# A helical minibinder against a DUF6751 family protein

The target was a DUF6751 family protein from Eubacteriales, possibly a single domain of it. Its site combined a strand surface of aromatic and basic residues with neighbouring loops and a hydrophobic helical stretch.

Target sequence: MLCICICFLLAGLRGKWGADMLTNADITVYNSFLDPGSRMRVWHRTMIKGVWFYADNKVSLTDGGLVSADAYKVRIPVRADFGGSQYVPPDEYAGADGTWTLKNDDYIVRGIGPDIEKPADLQKESRTAFKVTSWSDNRQGGLKHWRVGGV

Starting binder, 91 residues: SNEIIKKLKKVFSKDNMKRMKKKLSNKPNLDDFLEMMDEIRENLDADNPEDEEQGIQKFAELIQMGQDSEDDEDVKEAFKDLMELLEEAMQ

Backbone model:
């Protein structure tokens, strides 16, 4: 009962009432792999609906002055909509249709991103994008999700 | 808005964070729960609207993930304890 009341208050603040999915974003994950047919590096996108996306603008003082760096964090709940795509560990990922992974130096875009031929194509996007620098598979913990961080 | 932020600051007060950490820190499967609580408090302590809104979003995330993990007994107890703190703040 009390949890329901708090969910109602928070949903009211976000303008959504009674929604099953209280997440704040969708994302597009771009995984790089060597395509066995063409033998070229390609990028496969997977759209994931219903995640939690946060951006932090951090300003730090260094000996050279103020430094500003954005940091991004995404939590992907196991109940997200993966469009039928299945997670595979990065050491087993080979770009098979209907699979996705998390690995460093791949990219994530907030929202539904386009097909790309190279990461530089994401610099033309108005959507927020970041390079993955850390991730973990937390499906074995009490709060089942994947955690992703990057810059 | 401002009233919700005030109540969340009571829930995530230094004393309440200490109580929760003392009770829950010996359970490794609750590390993410406690980390999220720390993140929420950090957002609320920044005392600006943008960070406070992110804190509200992270609180909603924590509630939803706790509800989705009802098959974990440690998460259930942690969630119950959080709801008691919230009930105290809502009086």
């Amino acid at each position: 009962m009390l949890c329901i009341c708090i969910c109602f208050l928070l949903a009211g603040l976000r303008g959504k009432w009674g929604a099953d999915m209280l997440t704040n974003a969708d994302i597009t994950v771009y995984n790089s792999f060597l395509d066995p047919g063409s033998r070229m590096r390609v990028w496969h996108r997977t759209m994931i609906k219903g995640v939690w996306f946060y951006a932090d603008n951090k300003v730090s003082l260094t000996d050279g002055g103020l430094v500003s760096a954005d940091a991004y964090k995404v939590r992907i709940p196991v109940r997200a909509d993966f469009g039928g795509s299945q997670y595979v560990p990065p050491d087993e990922y080979a770009g098979a249709d209907g699979t996705w992974t998390l690995k460093n130096d791949d990219y994530i875009v907030r929202g539904i991103g386009p097909d790309i031929e190279k990461p530089a194509d994401l610099q033309k996007e108005s959507r927020t994008a970041f390079k993955v620098t850390s991730w973990s598979d937390n499906r074995q913990g009490g709060l089942k999700h994947w955690r992703v961080g990057g810059v | 808005s401002n009233e919700i932020i005030k109540k969340l600051k009571k829930v995530f007060s230094k004393d309440n964070m200490k109580r929760m950490k003392k009770k829950l820190s010996n359970k490794p499967n609750l590390d993410d729960f406690l980390e999220m609580m720390d993140e929420i408090r950090e957002n609320l302590d920044a005392d600006n609207p943008e960070d406070e809104e992110q804190g509200i979003q992270k609180f909603a995330e924590l509630i939803q993930m706790g509800q989705d993990s009802e098959d974990d007994e440690d998460v259930k107890e942690a969630f119950k304890d959080l709801m008691e703190l919230l009930e105290e703040a809502m009086q």

All structures and binding effects here were computed, and would need confirming by experiment. Each mutant was made from the best design so far, called the template, and compared with it.

## Helix 4 and the aromatic strand surface

With E61N in place, the target was predicted to be engaged far worse than by the template. Binder Glu61, in helix 4, had lain against target Trp52, Tyr54 and Arg75, hydrogen bonding to the tyrosine and forming a salt bridge with the arginine. The mutant could not be placed reliably, plausibly because asparagine lacks both the reach and the charge.

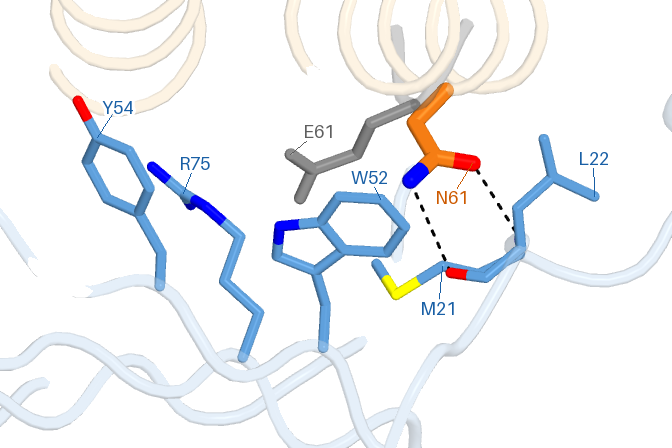
E61N near target Trp52, Tyr54 and Arg75, with the old side chain gray, the new one orange and target residues blue. Each close-up shows one of several predicted models, with close polar atoms joined by dashes; the discussion ignores those that don't recur across predictions.

For the A60F and M65W mutant, the interface was predicted to bind far worse. In helix 4, Ala60 had only grazed target Trp52, while Met65 had rested on target Leu143 and His145. No dependable binding mode emerged. Either rigid aromatic side chain might have crowded the interface.

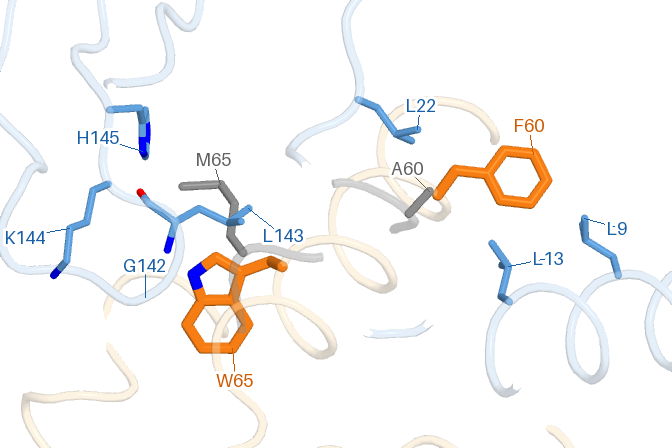
A60F and M65W with target Leu9, Leu13, Leu22, Leu143 and His145.

When K14D and A60M were introduced, the target was expected to find the binder a tighter partner. Position 14, in helix 2, made no lasting target contact either way. Met60 reached target Phe8, and binder Asp32 gained contact with target Leu143. A flexible hydrophobic chain extending beyond alanine's reach was a plausible explanation, though neither mutation was tested alone. Both entered the template.

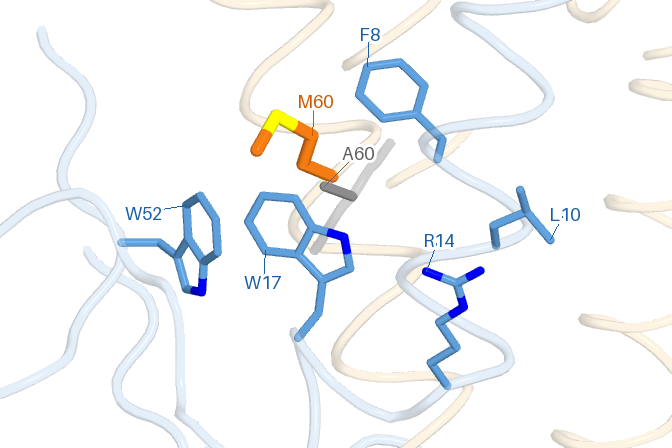
A60M with target Phe8, Trp17 and Trp52.

For Q57M with D72N, the predicted direction of binding was steeply downward. In helix 4, Gln57's hydrogen bond to target Asn24 gave way to methionine packing against Trp17, Asn24 and Trp52. Binder loop position 72 stayed at the fringe of target Gly142. The binder shifted, losing Gln54's hydrogen bond to the target Ala55 backbone and Glu61's packing against target Tyr54.

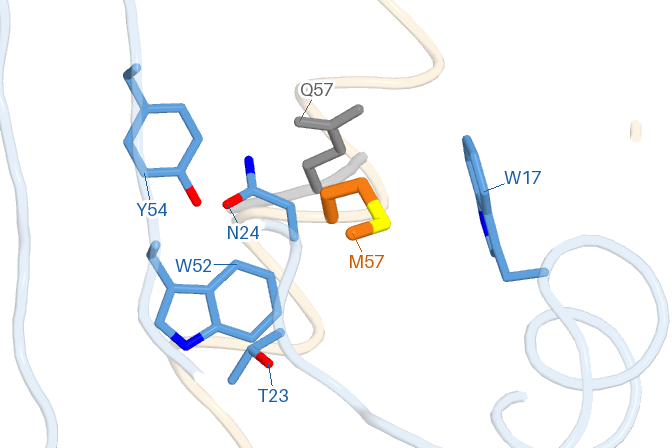
Q57M with target Trp17, Asn24, Trp52 and Tyr54.

## The Leu143 loop and the Tyr54 patch

F33Y and V75I were evaluated together, and the result was modelled as a far looser binder than the template. Phe33 in helix 3 and Val75 in helix 5 had both leaned on target Leu143, with Val75 also meeting Gly142. The mutant's placement was uncertain. A snug fit here might have left no room for an added hydroxyl or methyl group.

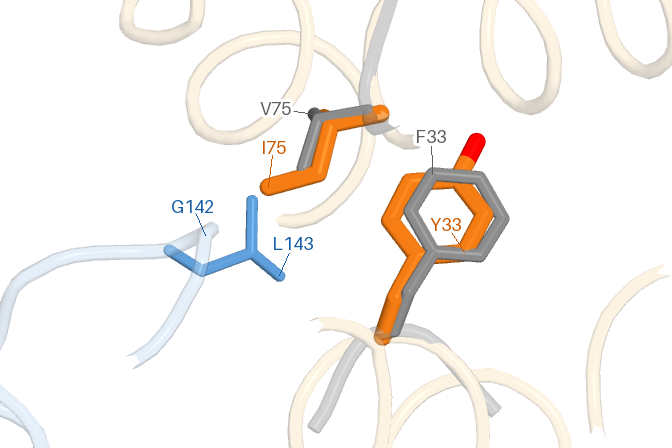
F33Y and V75I laid onto the template's pose, beside target Gly142 and Leu143.

With Q57M alone, the predicted affinity rose. Met57 gave up the hydrogen bond to target Asn24 and settled against Tyr54, while binder Gln54 gained a hydrogen bond to target Asp56. Methionine's nonpolar chain probably suited the aromatic surface better than an amide did. This implicated D72N, alone or in combination, in the earlier loss, although its marginal contact did not explain why. Q57M was carried forward.

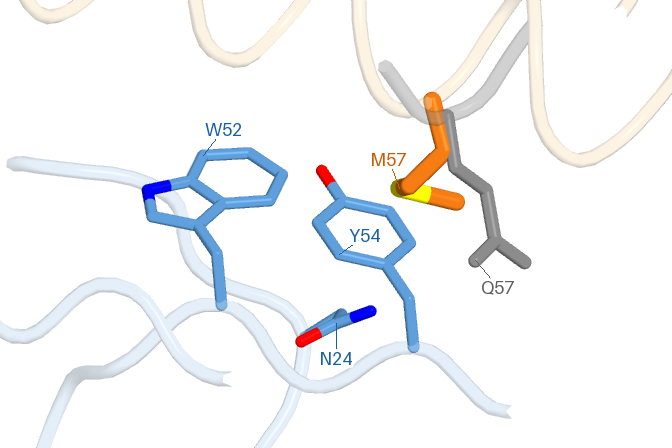
Q57M with target Asn24, Trp52 and Tyr54.

With I4E and F33I in place, the target was engaged far worse in the prediction. In helix 1, Ile4 had touched target Leu2 and Ile6, whereas Glu4 kept only Ile6. Ile33 still met target Leu143, but binder Asn29 lost its backbone hydrogen bond to target Gly142, and Asp32 left target Asn138. A new salt bridge from binder Asp71 to target Lys144 evidently did not compensate. Either the charge beside hydrophobic residues or the missing ring could have been responsible.

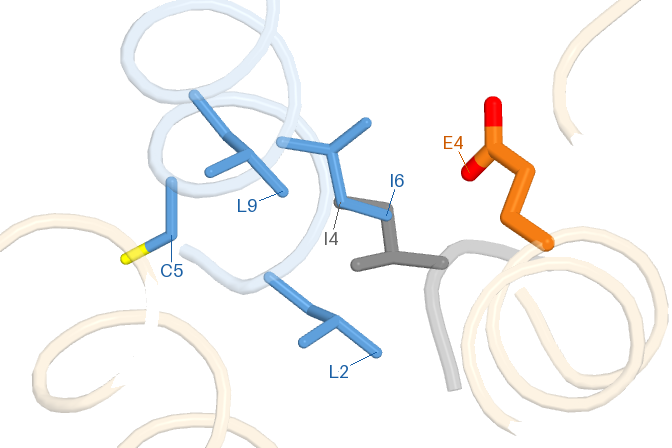
I4E with target Leu2, Cys5, Ile6 and Leu9.

## Helix 3 and the surroundings of Arg147

For the E35D and E53D mutant, the modelled interface bound far worse. Glu35 in helix 3 had paired with target Arg147, while Glu53 in helix 4 had no persistent partner. No reliable complex was obtained. Aspartate keeps the charge but is shorter and less favorable in helices, so lost reach or weakened helices were both possible causes.

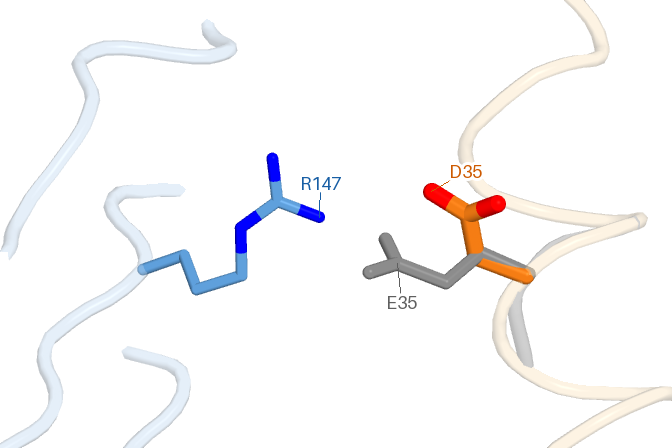
E35D laid onto the template's pose, beside target Arg147.

Given D32N and E61D, the binder was predicted to be a much looser partner. Asp32, in helix 3, had hydrogen bonded to target Asn138 and formed a salt bridge with Arg147. Neutral Asn32 lost that bridge and bonded to the backbone of Asn138, Gly142 and Leu143. Asp61 kept the target Arg75 salt bridge and Tyr54 hydrogen bond but no longer packed against either residue. The binder moved, and Ser69 lost its bond to target Gly142. As with E61N, side-chain length may have mattered, though D32N clouded the comparison.

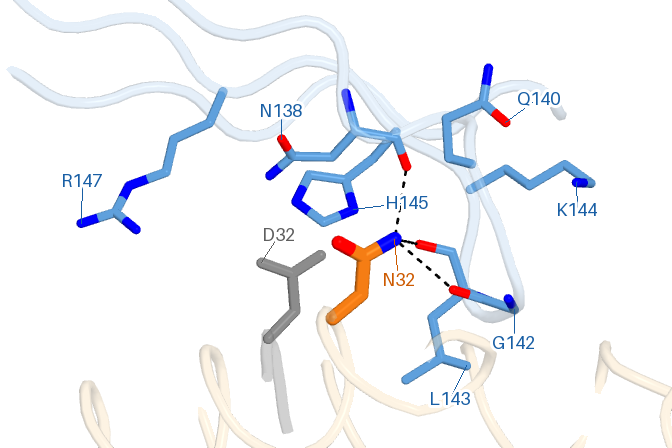
D32N with target Asn138, Gly142, Leu143, His145 and Arg147.

For I4V with D32L, predicted binding went sharply downward, with no convincing placement on the target. Valine shortened the side chain facing target Leu2 and Ile6. Leucine could reproduce neither Asp32's hydrogen bond to target Asn138 nor its pairing with Arg147, a likely but unisolated cost.

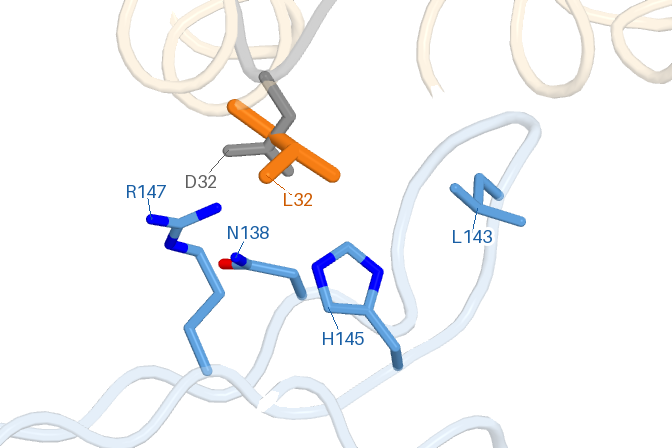
D32L with target Asn138, Leu143, His145 and Arg147.

## The far end of helix 4 and the Leu22 pocket

S69R and E87R, evaluated together, gave a far looser binder by computation. Ser69 in helix 4 had hydrogen bonded to the target Gly142 backbone, and Glu87 in helix 5 had just brushed target Leu13. The mutant's position could not be established. Arginine may have been too bulky at the loop, and the added positive charge may have suited this basic site poorly.

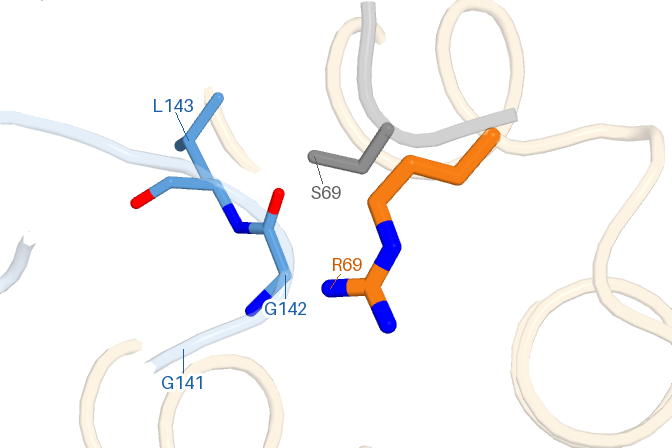
S69R with target Gly141, Gly142 and Leu143.

With Q64Y and E87D, the computed affinity fell steeply. Gln64 had contacted target Met21 and hydrogen bonded to the Leu22 backbone. Tyr64 kept both interactions and also reached Leu9, Trp52, Arg75 and Leu143, while Asp87 formed a salt bridge with target Arg14. However, the binder shifted, breaking the hydrogen bonds from Asn29 to target Gly142 and from Asp32 to target Asn138, and bringing Glu39 near the like-charged target Asp56. The local gains apparently came at the expense of the overall fit.

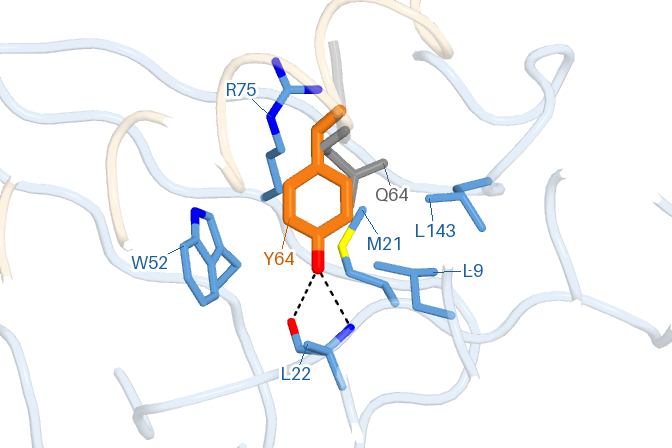
Q64Y, with the old binder laid onto the new pose, among target Leu9, Met21, Leu22, Trp52, Arg75 and Leu143.

With Q64M and G66S in place, the target was predicted to be engaged better. Met64 exchanged the backbone hydrogen bond for packing against target Leu22 and Trp52. Position 66, also in helix 4, remained at the edge of target Leu143. The binder shifted here too, with Ile4 leaving target Ile6 and Gln54 losing its bond to target Asp56. Methionine may have fitted the hydrophobic pocket, or replacing glycine may have steadied the helix. Both mutations joined the template.

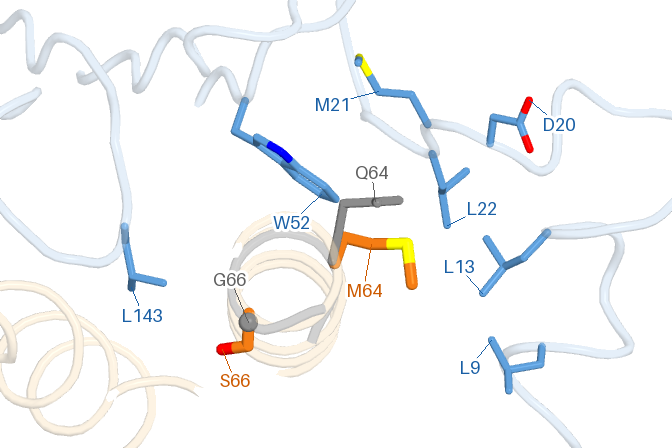
Q64M and G66S with target Met21, Leu22, Trp52 and Leu143.

## Contacts with Asn138, Asn24 and Gly142

For the D32N and F33Y mutant, the interface was expected to bind far worse, and no trustworthy arrangement was found. Asp32 had engaged target Asn138 and His145, and Phe33 had covered target Leu143. Each mutation had already appeared in a different unfavorable pair, which cast suspicion on both without separating them.

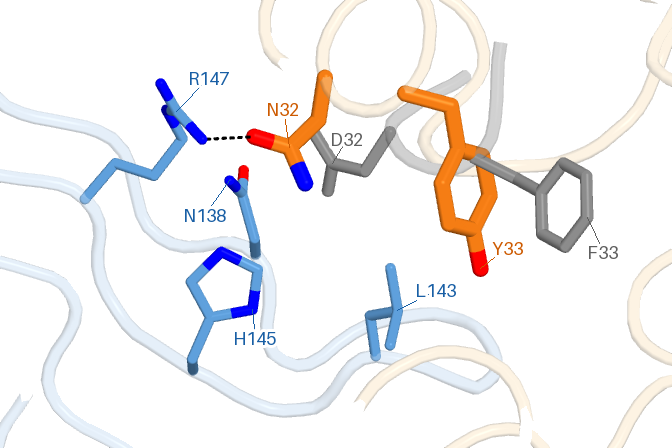
D32N and F33Y with target Asn138, Leu143, His145 and Arg147.

When M57I and D72Y were built in, the binder became a much looser predicted partner. Met57 by now spanned target Asn24, Trp52 and Tyr54, whereas the shorter, branched Ile57 missed Asn24. Tyr72 packed against target Gly142 and Lys144 and hydrogen bonded to the lysine, and binder Glu35 gained a salt bridge to target Arg75. These contacts hardly explained so large a drop, though both mutants lacking Asp72 fared badly.

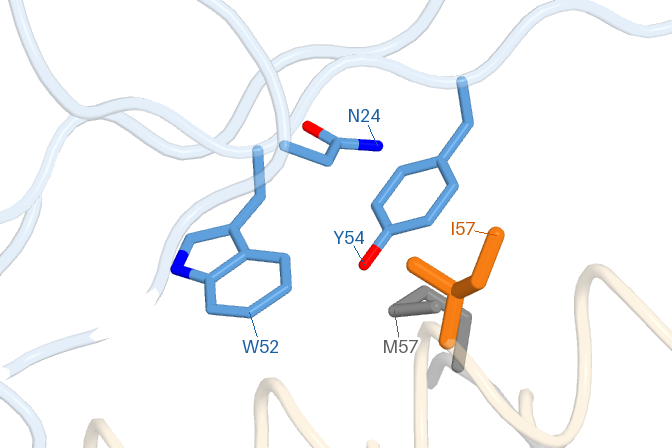
M57I with target Asn24, Trp52 and Tyr54.

## The complex as a whole

The best design carried K14D, Q57M, A60M, Q64M and G66S. It was predicted to bind far better than the starting binder, with a confidently modelled interface.

Final sequence: SNEIIKKLKKVFSDDNMKRMKKKLSNKPNLDDFLEMMDEIRENLDADNPEDEEQGIMKFMELIMMSQDSEDDEDVKEAFKDLMELLEEAMQ

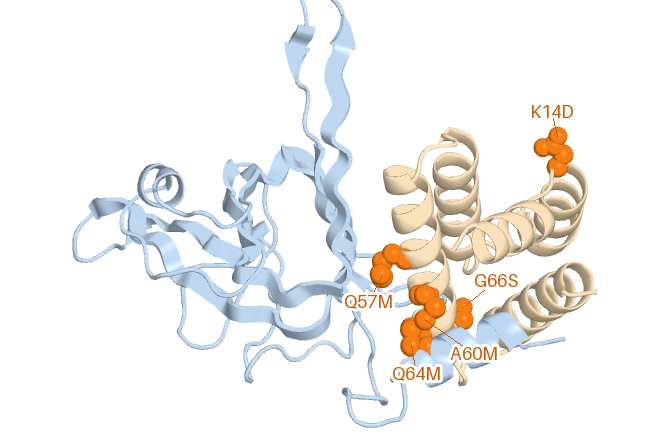
The whole final complex, with the target pale blue, the binder pale orange and side chains differing from the start as orange spheres.

The predictions favored flexible hydrophobic side chains along binder helix 4: Met57 over target Asn24, Trp52 and Tyr54, Met60 against Leu13, and Met64 against Leu22 and Trp52. Of these, only Met57's benefit was isolated. They also favored a long acid at binder position 61, facing target Tyr54 and Arg75. Other binder acids complemented the basic surface, with Glu35 meeting Arg147, Glu39 meeting Lys73 and Arg75, and Asp68 meeting Arg79.

At the target's Gly142 and Leu143 loop, the predictions favored keeping binder Phe33, Met65 and Val75 for packing, the Asn29 backbone and small Ser69 for hydrogen bonds, and Asp32 for neighbouring Asn138. Mostly on the evidence of paired mutations, they argued against shortening or neutralizing interface acids, replacing Asp72, enlarging residues at that loop, and putting aromatic rings at binder positions 60 or 64.